Student: What are we starting from, and how does it sit?

Tutor: The target is a competence protein from Salipaludibacillus neizhouensis: MTENVHSSYKITNNTVALVPSYRFDSSTRVYETKKDLYVKQPSLEMIKTACLDGFANYDGRREAAIQTGAKRKVPIAIYPNQDIYAFPTHSPTHFDCHWLFFAHIQGFTSPKNQPRQSIVTFSNGSKLLLPVSTSVLEKQMYRTSLCILRRNQYWEQSRRIQ

The binder is a nanobody: EVQLVESGGGLVQPGGSLRLSCAASGFFIRFFGMSWVRQAPGKGLEWVSYINRGSNNINYADSVKGRFTISRDNSKNTLYLQMNSLRAEDTASYYCARLTFSGDEFDVWGQGTLVTVSS

Predicted starting complex, target first:
Amino acid sequence: MTENVHSSYKITNNTVALVPSYRFDSSTRVYETKKDLYVKQPSLEMIKTACLDGFANYDGRREAAIQTGAKRKVPIAIYPNQDIYAFPTHSPTHFDCHWLFFAHIQGFTSPKNQPRQSIVTFSNGSKLLLPVSTSVLEKQMYRTSLCILRRNQYWEQSRRIQ
Amino acid sequence: EVQLVESGGGLVQPGGSLRLSCAASGFFIRFFGMSWVRQAPGKGLEWVSYINRGSNNINYADSVKGRFTISRDNSKNTLYLQMNSLRAEDTASYYCARLTFSGDEFDVWGQGTLVTVSS
């Protein structure tokens, strides 16, 4: 049977990673907790569409993350009320940009003798080889965790201000 | 800003029990691997226990296995160490520590709390 390529994809709490498909018939390989699929829609467009579903555009969410100190490769609060945050490995327009979903990441290590690469382990036990160092991933994880903290602090302060 | 504060140390008799707490501020402990590390008087640091960010991988040093239990309450942003069947050799300052996301180093330390096990 021939595998179908989906035209679009809606990010959910089962979305683990958005990866360049490296195929001519699709832009994105989407990893979910139990399956993966190929999608024609570019990963950045999936991110932007998901932000609009949450009643805020991507630029507004990017600017909010910048206010917490992130200046490039900015983590995005996609559905923050559902604890869905993602960060890019590269500039979002870079051809090899991967998007990783914070809540699904268990850890990461360097492959043997490959210090510019990382193997990410997700909570479901699956692994993904990435073309970035563990230092890059460590930084992106801290930046994303700080974004989550600052949104929670802002939310708590807003509830207390009458 | 980022801070870990231990409490619950004190003087206890051999065979006794004690529960240590480590309150975190400036970050959510649910996102990090956490450890307890101890230092006996005049000695180096000894790793005691580890709990990963998902609380589904927990490890102990052989010297404390079966006697100590690491846990955390993410709603209170607090790490715990339940210490049972205490021995004189458990006398030490106990520190909680946050691991980096890679898990290869400790990047935040508490001030420590002293546990003395003595008759």
């Amino acid at each position: 049977m021939t595998e179908n390529v989906h035209s679009s994809y809606k990010i959910t709490n089962n979305t683990v990673a958005l990866v360049p498909s490296y195929r001519f018939d699709s832009s994105t390989r989407v990893y979910e907790t139990k399956k993966d699929l190929y999608v024609k829609q570019p990963s950045l467009e999936m991110i932007k569409t998901a932000c609009l579903d949450g009643f805020a555009n991507y630029d507004g969410r990017r600017e909010a993350a910048i206010q917490t100190g992130a200046k490039r490769k900015v983590p995005i609060a996609i559905y923050p009320n559902q604890d869905i945050y993602a960060f890019p490995t590269h500039s979002p327009t870079h051809f090899d940009c991967h998007w990783l979903f914070f809540a699904h990441i268990q850890g990461f290590t360097s492959p043997k003798n490959q210090p510019r690469q990382s193997i990410v382990t997700f909570s479901n036990g699956s692994k993904l080889l990435l073309p970035v160092s563990t230092s890059v991933l460590e930084k992106q994880m801290y930046r994303t965790s700080l974004c989550i903290l600052r949104r929670n602090q802002y939310w708590e302060q807003s509830r207390r201000i009458q | 800003e980022v801070q870990l504060v231990e409490s619950g140390g004190g003087l206890v008799q051999p065979g006794g029990s004690l529960r240590l707490s480590c309150a975190a501020s400036g970050f959510f402990i649910r996102f990090f691997g956490m450890s307890w590390v101890r230092q006996a008087p005049g000695k180096g640091l000894e790793w005691v226990s580890y709990i990963n960010r998902g609380s589904n991988n927990i490890n102990y040093a052989d010297s404390v296995k079966g006697r100590f239990t690491i846990s955390r309450d993410n709603s209170k942003n607090t790490l715990y160490l339940q210490m049972n069947s205490l021995r004189a050799e458990d006398t030490a300052s106990y520190y909680c520590a946050r691991l980096t996301f890679s898990g290869d180093e400790f990047d935040v330390w508490g001030q420590g709390t002293l546990v003395t096990v003595s008759s």

Numbering is sequential along each chain. The structures and binding effects we discuss are computed, not observed. In CDR1, the binder's F28, F31 and F32 lie against target helices. In CDR2, R53 hydrogen-bonds to the backbone of target I105. In CDR3, F101 nestles among target F102, F108, E138, M141 and Y142, S102 meets target F108 and E138, and D107 hydrogen-bonds to target Y142.

Student: Would the binder bind better or worse after F32->H and T100->L?

Tutor: Worse, the predictions suggest. F32 rested on target Y142, while T100 in CDR3 grazed E138 and Y142. The mutant cannot be placed reliably. Histidine may be too polar or leucine too bulky, but their effects are inseparable.

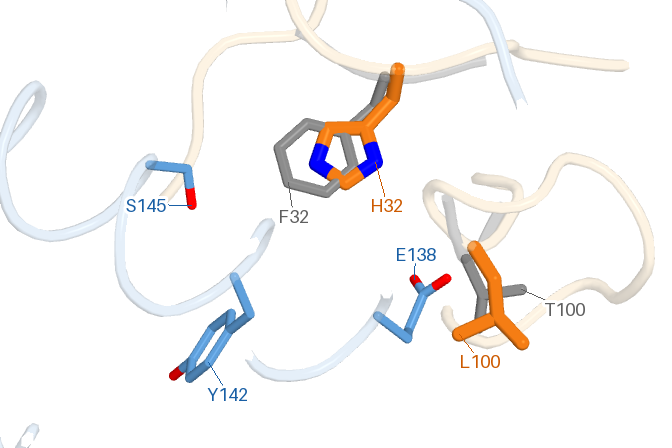
F32->H and T100->L near target E138, Y142 and S145, with old side chains gray, new ones orange and target residues blue. The close-ups each come from a single predicted structure, whose polar contacts are dashed; only those that persist from model to model count as bonds in the text.

Student: Would F32->W alone tighten or loosen the grip?

Tutor: Tighten it, as modelled. Tryptophan keeps the contact with target Y142, and its larger ring plausibly covers the tyrosine better. The binder's R53 also gains a hydrogen bond to the backbone of target F102. This becomes the baseline.

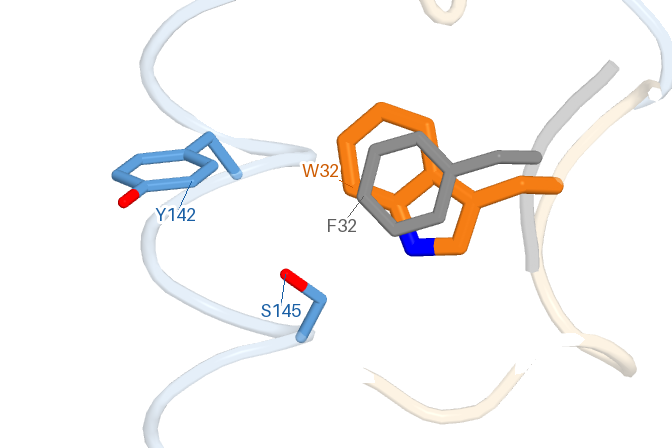
F32->W beside target Y142 and S145.

Student: If we make R53->L, do we lose affinity?

Tutor: Yes, predicted affinity falls sharply, and no dependable pose emerges. Arginine lay against target F102 and hydrogen-bonded to the backbones of F102 and I105. Leucine's side chain cannot donate such bonds, which probably explains the loss.

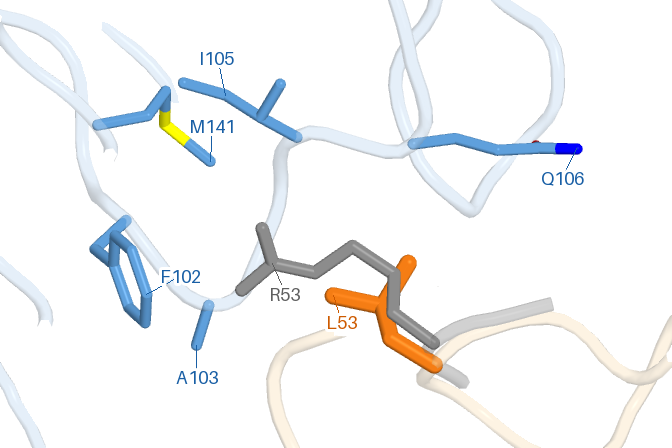
R53->L, overlaid on the baseline pose, near target F102, I105 and Q106.

Student: Describe how predicted affinity responds to F28->N with F31->L.

Tutor: It falls steeply, and the binder's placement becomes uncertain. F28 covered target I148, L149 and N152, and F31 met target F102 and I148. Polar asparagine seems ill suited to that greasy patch, though this mutant cannot assign blame.

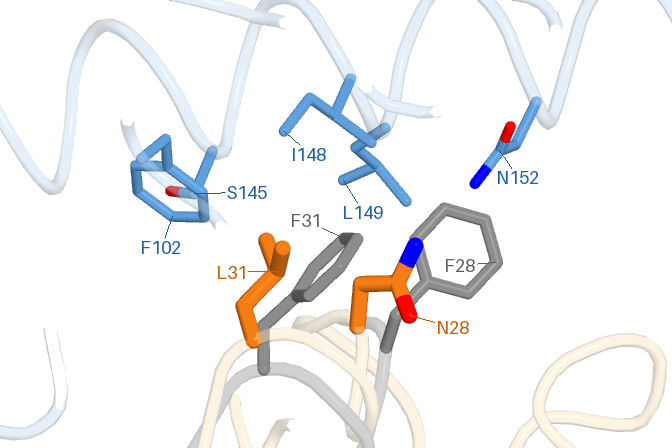
F28->N and F31->L near target F102, I148, L149 and N152.

Student: Is binding better or worse after F31->I and F101->T?

Tutor: Far worse, by prediction, with no trustworthy pose. Both rings touched target F102, and F101 also reached F108, M141 and Y142. Short, branched replacements would probably leave gaps in this hydrophobic cluster.

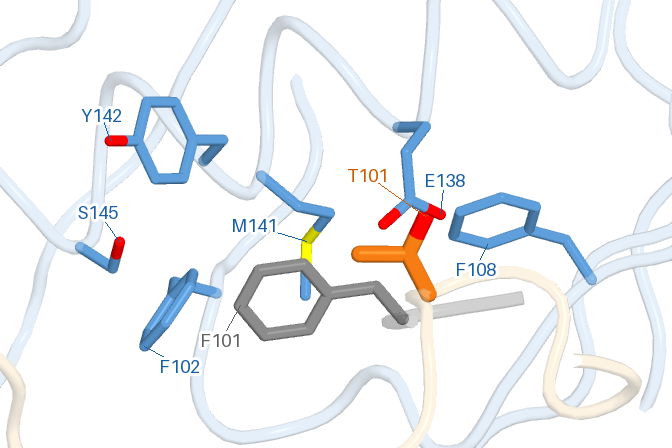
F101->T, overlaid on the baseline pose, among target F102, F108, M141 and Y142.

Student: Would W32->V with F101->H tighten or loosen the grip?

Tutor: Loosen it greatly, in the model, which finds no settled arrangement. Both original rings leaned on target Y142. Valine has much less reach, and histidine brings polarity into an oily pocket, so either could be responsible.

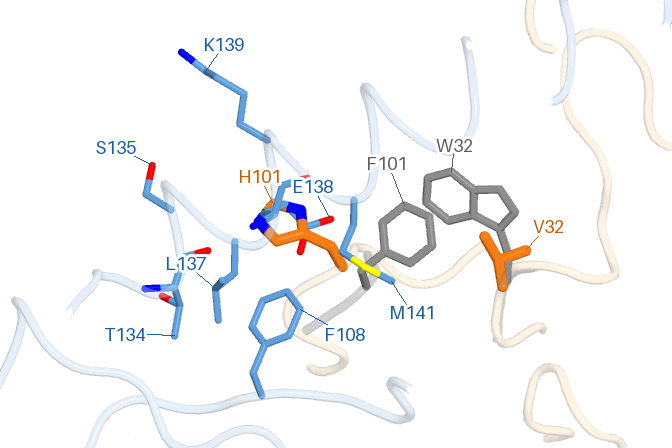
W32->V and F101->H, overlaid on the baseline pose, with target F108, E138 and M141.

Student: If we make R30->K and S102->P, do we lose affinity?

Tutor: Yes, a large loss is predicted, and the docking is unclear. R30 in CDR1 formed a salt bridge with target D83, and the binder's S102 made a backbone hydrogen bond to target E138. Lysine keeps the charge but is shorter, while proline lacks a backbone NH. Either might matter.

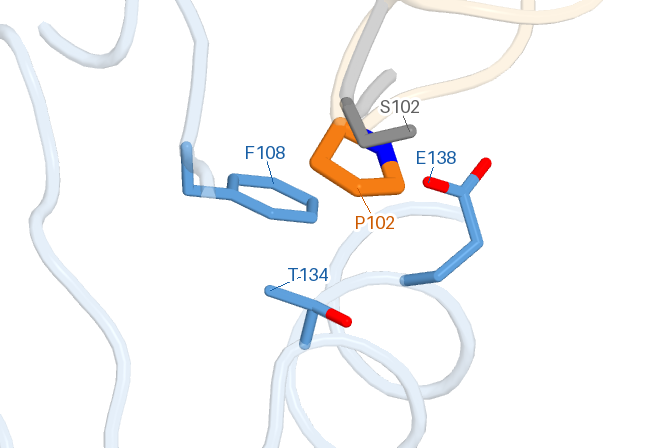
S102->P, overlaid on the baseline pose, near target F108, T134 and E138.

Student: Describe the predicted effect of R53->A with F101->K.

Tutor: Predicted affinity drops heavily, leaving no credible pose. Alanine cannot make arginine's bonds to the target backbone, and lysine puts a charge where a ring sat among hydrophobic residues. Both are plausible causes.

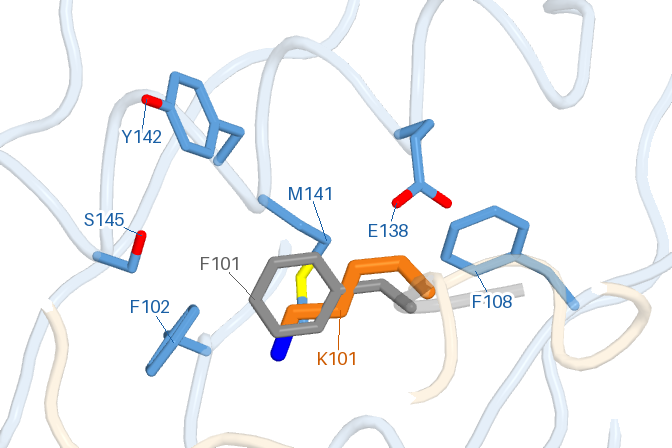
F101->K, overlaid on the baseline pose, among target F102, F108, E138 and M141.

Student: Would it bind better or worse after N56->I and S102->G?

Tutor: Neither, the prediction is similar, so the baseline stays. In CDR2, N56 only brushed target S123, and isoleucine finds no lasting partner. Glycine gives up serine's contact with target F108 but keeps the backbone bond to E138. Perhaps in compensation, the binder's N52 hydrogen-bonds to target Q106 and F101 reaches target S145.

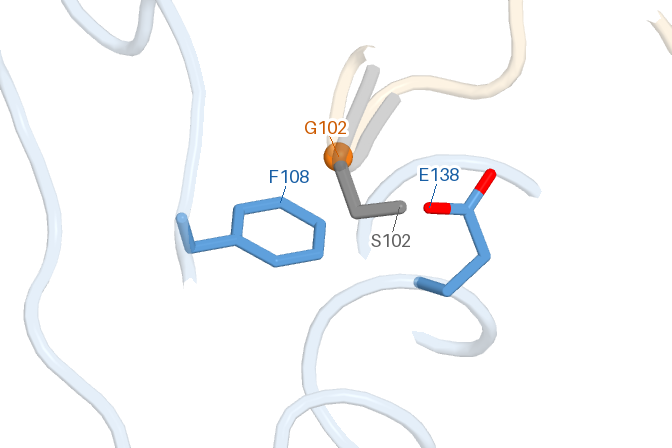
S102->G beside target F108 and E138.

Student: Would R30->H with S102->L tighten or loosen the grip?

Tutor: Loosen it considerably, as computed, with no reliable placement. Mostly neutral histidine is a poor salt-bridge partner for target D83, and leucine may crowd target F108 and E138. Again both positions change together, so neither is isolated.

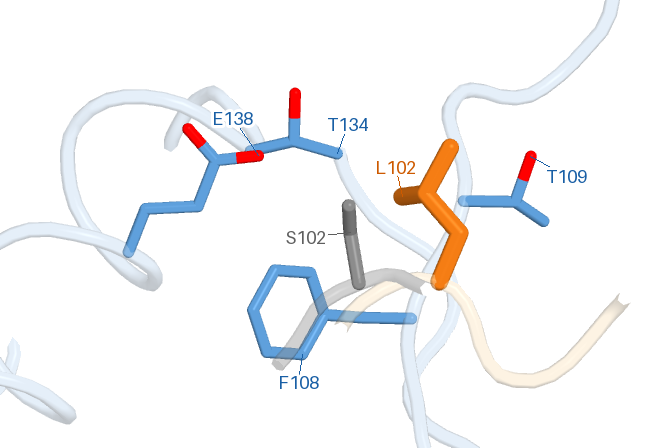
S102->L near target F108, T109, T134 and E138.

Student: If we make F31->L and D104->Q, do we lose affinity?

Tutor: No, we are predicted to gain it, and both changes enter the baseline. L31 keeps target F102 and I148 and adds S145. In CDR3, D104 had no lasting contact, whereas glutamine skims target F108. The binder's F101 also reaches S145, and its S102 forms a backbone-to-backbone bond with F108. The credit cannot be divided, but leucine's fit here makes F28->N the likelier culprit earlier.

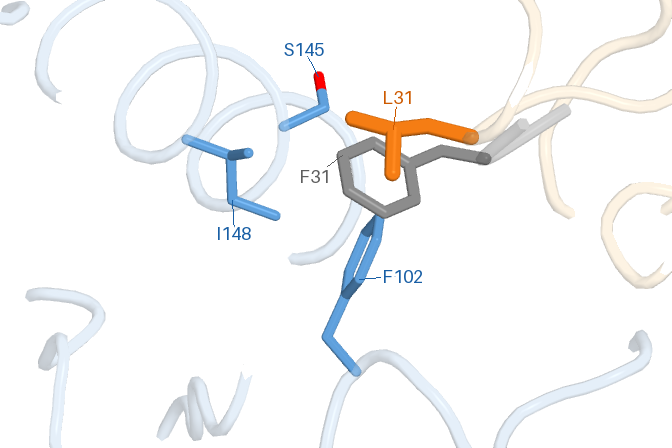
F31->L against target F102, S145 and I148.

Student: Describe what F28->Y with R53->D does to predicted affinity.

Tutor: It plunges, and the pose becomes doubtful. Aspartate is short and negative, so it cannot replace arginine as a donor to the backbones of target F102 and I105. Tyrosine adds a hydroxyl near target I148 and L149, but its own effect is unknown.

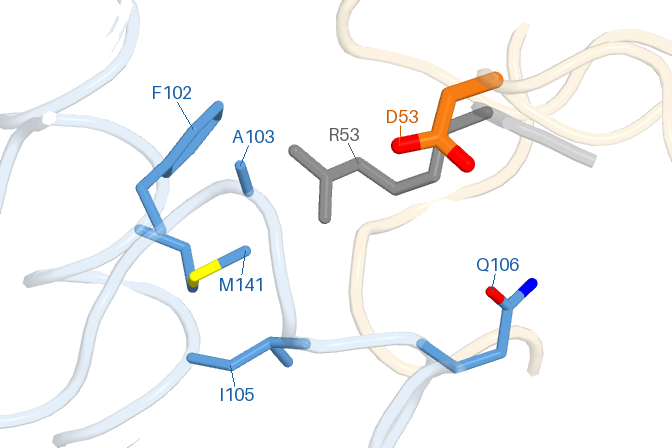
R53->D, overlaid on the baseline pose, near target F102, I105 and Q106.

Student: Is binding better or worse after F101->L alone?

Tutor: Much worse, according to the prediction, and no convincing pose remains. Leucine is still hydrophobic, so the pocket lined by target F102, F108, M141 and Y142 apparently needs the ring's size and flat shape too.

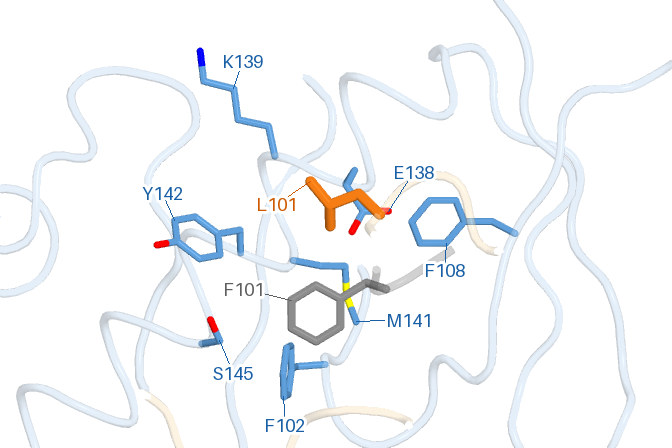
F101->L, overlaid on the baseline pose, among target F102, F108, M141 and Y142.

Student: Would F28->L with N56->Y tighten or loosen the grip?

Tutor: Tighten it, the model says, so both are carried forward. L28 covers target I148, L149 and N152 as phenylalanine did, suggesting that a ring is unnecessary there. Neither residue at binder position 56 holds the target steadily, and the binder's T100 loses contact with target E138. These contacts don't explain the gain.

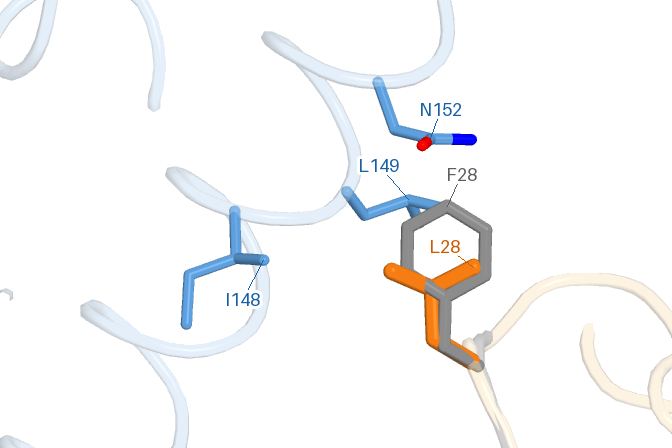
F28->L against target I148, L149 and N152.

Student: If we make R53->V and S55->H, do we lose affinity?

Tutor: Yes, predicted affinity falls. Valine merely brushes target A103 and I105, without arginine's hydrogen bonds, which is the likely cost. Position 55 in CDR2 has no stable contact before or after. The binder's N52 gains a bond to the backbone of target Q106, but the baseline stands.

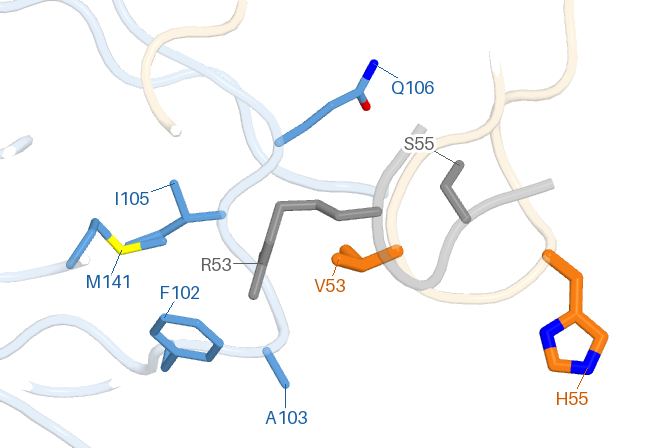
R53->V and S55->H near target F102, A103, I105 and Q106.

Student: Which design comes out best?

Tutor: The one carrying F28->L, F31->L, F32->W, N56->Y and D104->Q: EVQLVESGGGLVQPGGSLRLSCAASGFLIRLWGMSWVRQAPGKGLEWVSYINRGSYNINYADSVKGRFTISRDNSKNTLYLQMNSLRAEDTASYYCARLTFSGQEFDVWGQGTLVTVSS

It is predicted to bind far better than the start, with moderate confidence in its interface.

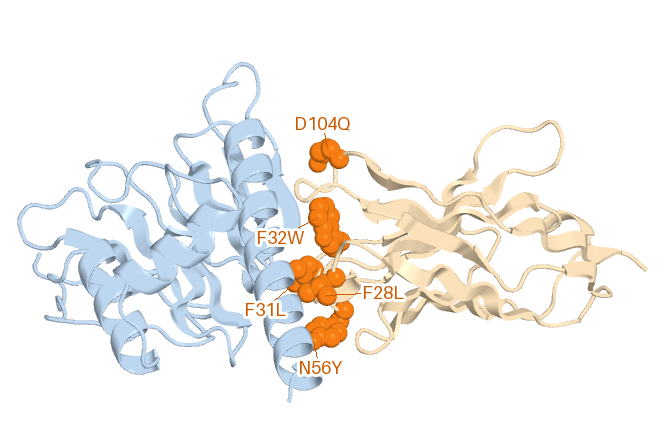
The final complex, with the target pale blue, the binder pale orange and side chains that differ from the start as orange spheres.

Student: So what does this target want from a binder?

Tutor: The predictions favor phenylalanine at binder position 101, filling the pocket of target F102, F108, M141 and Y142, and arginine at 53, bonding to the backbones of target F102 and I105. They favor tryptophan at 32 against target Y142, and hydrophobic side chains at 28 and 31 around target I148, where leucine suffices.

Less certainly, they favor arginine at 30 for target D83 and a small residue at 102 that keeps its backbone bond to target E138. Position 56, largely out of contact, appears permissive. They argue against shrinking 101 or making it polar, removing the hydrogen-bond donors at 53, and, tentatively, putting a polar residue at 28 or proline or bulk at 102.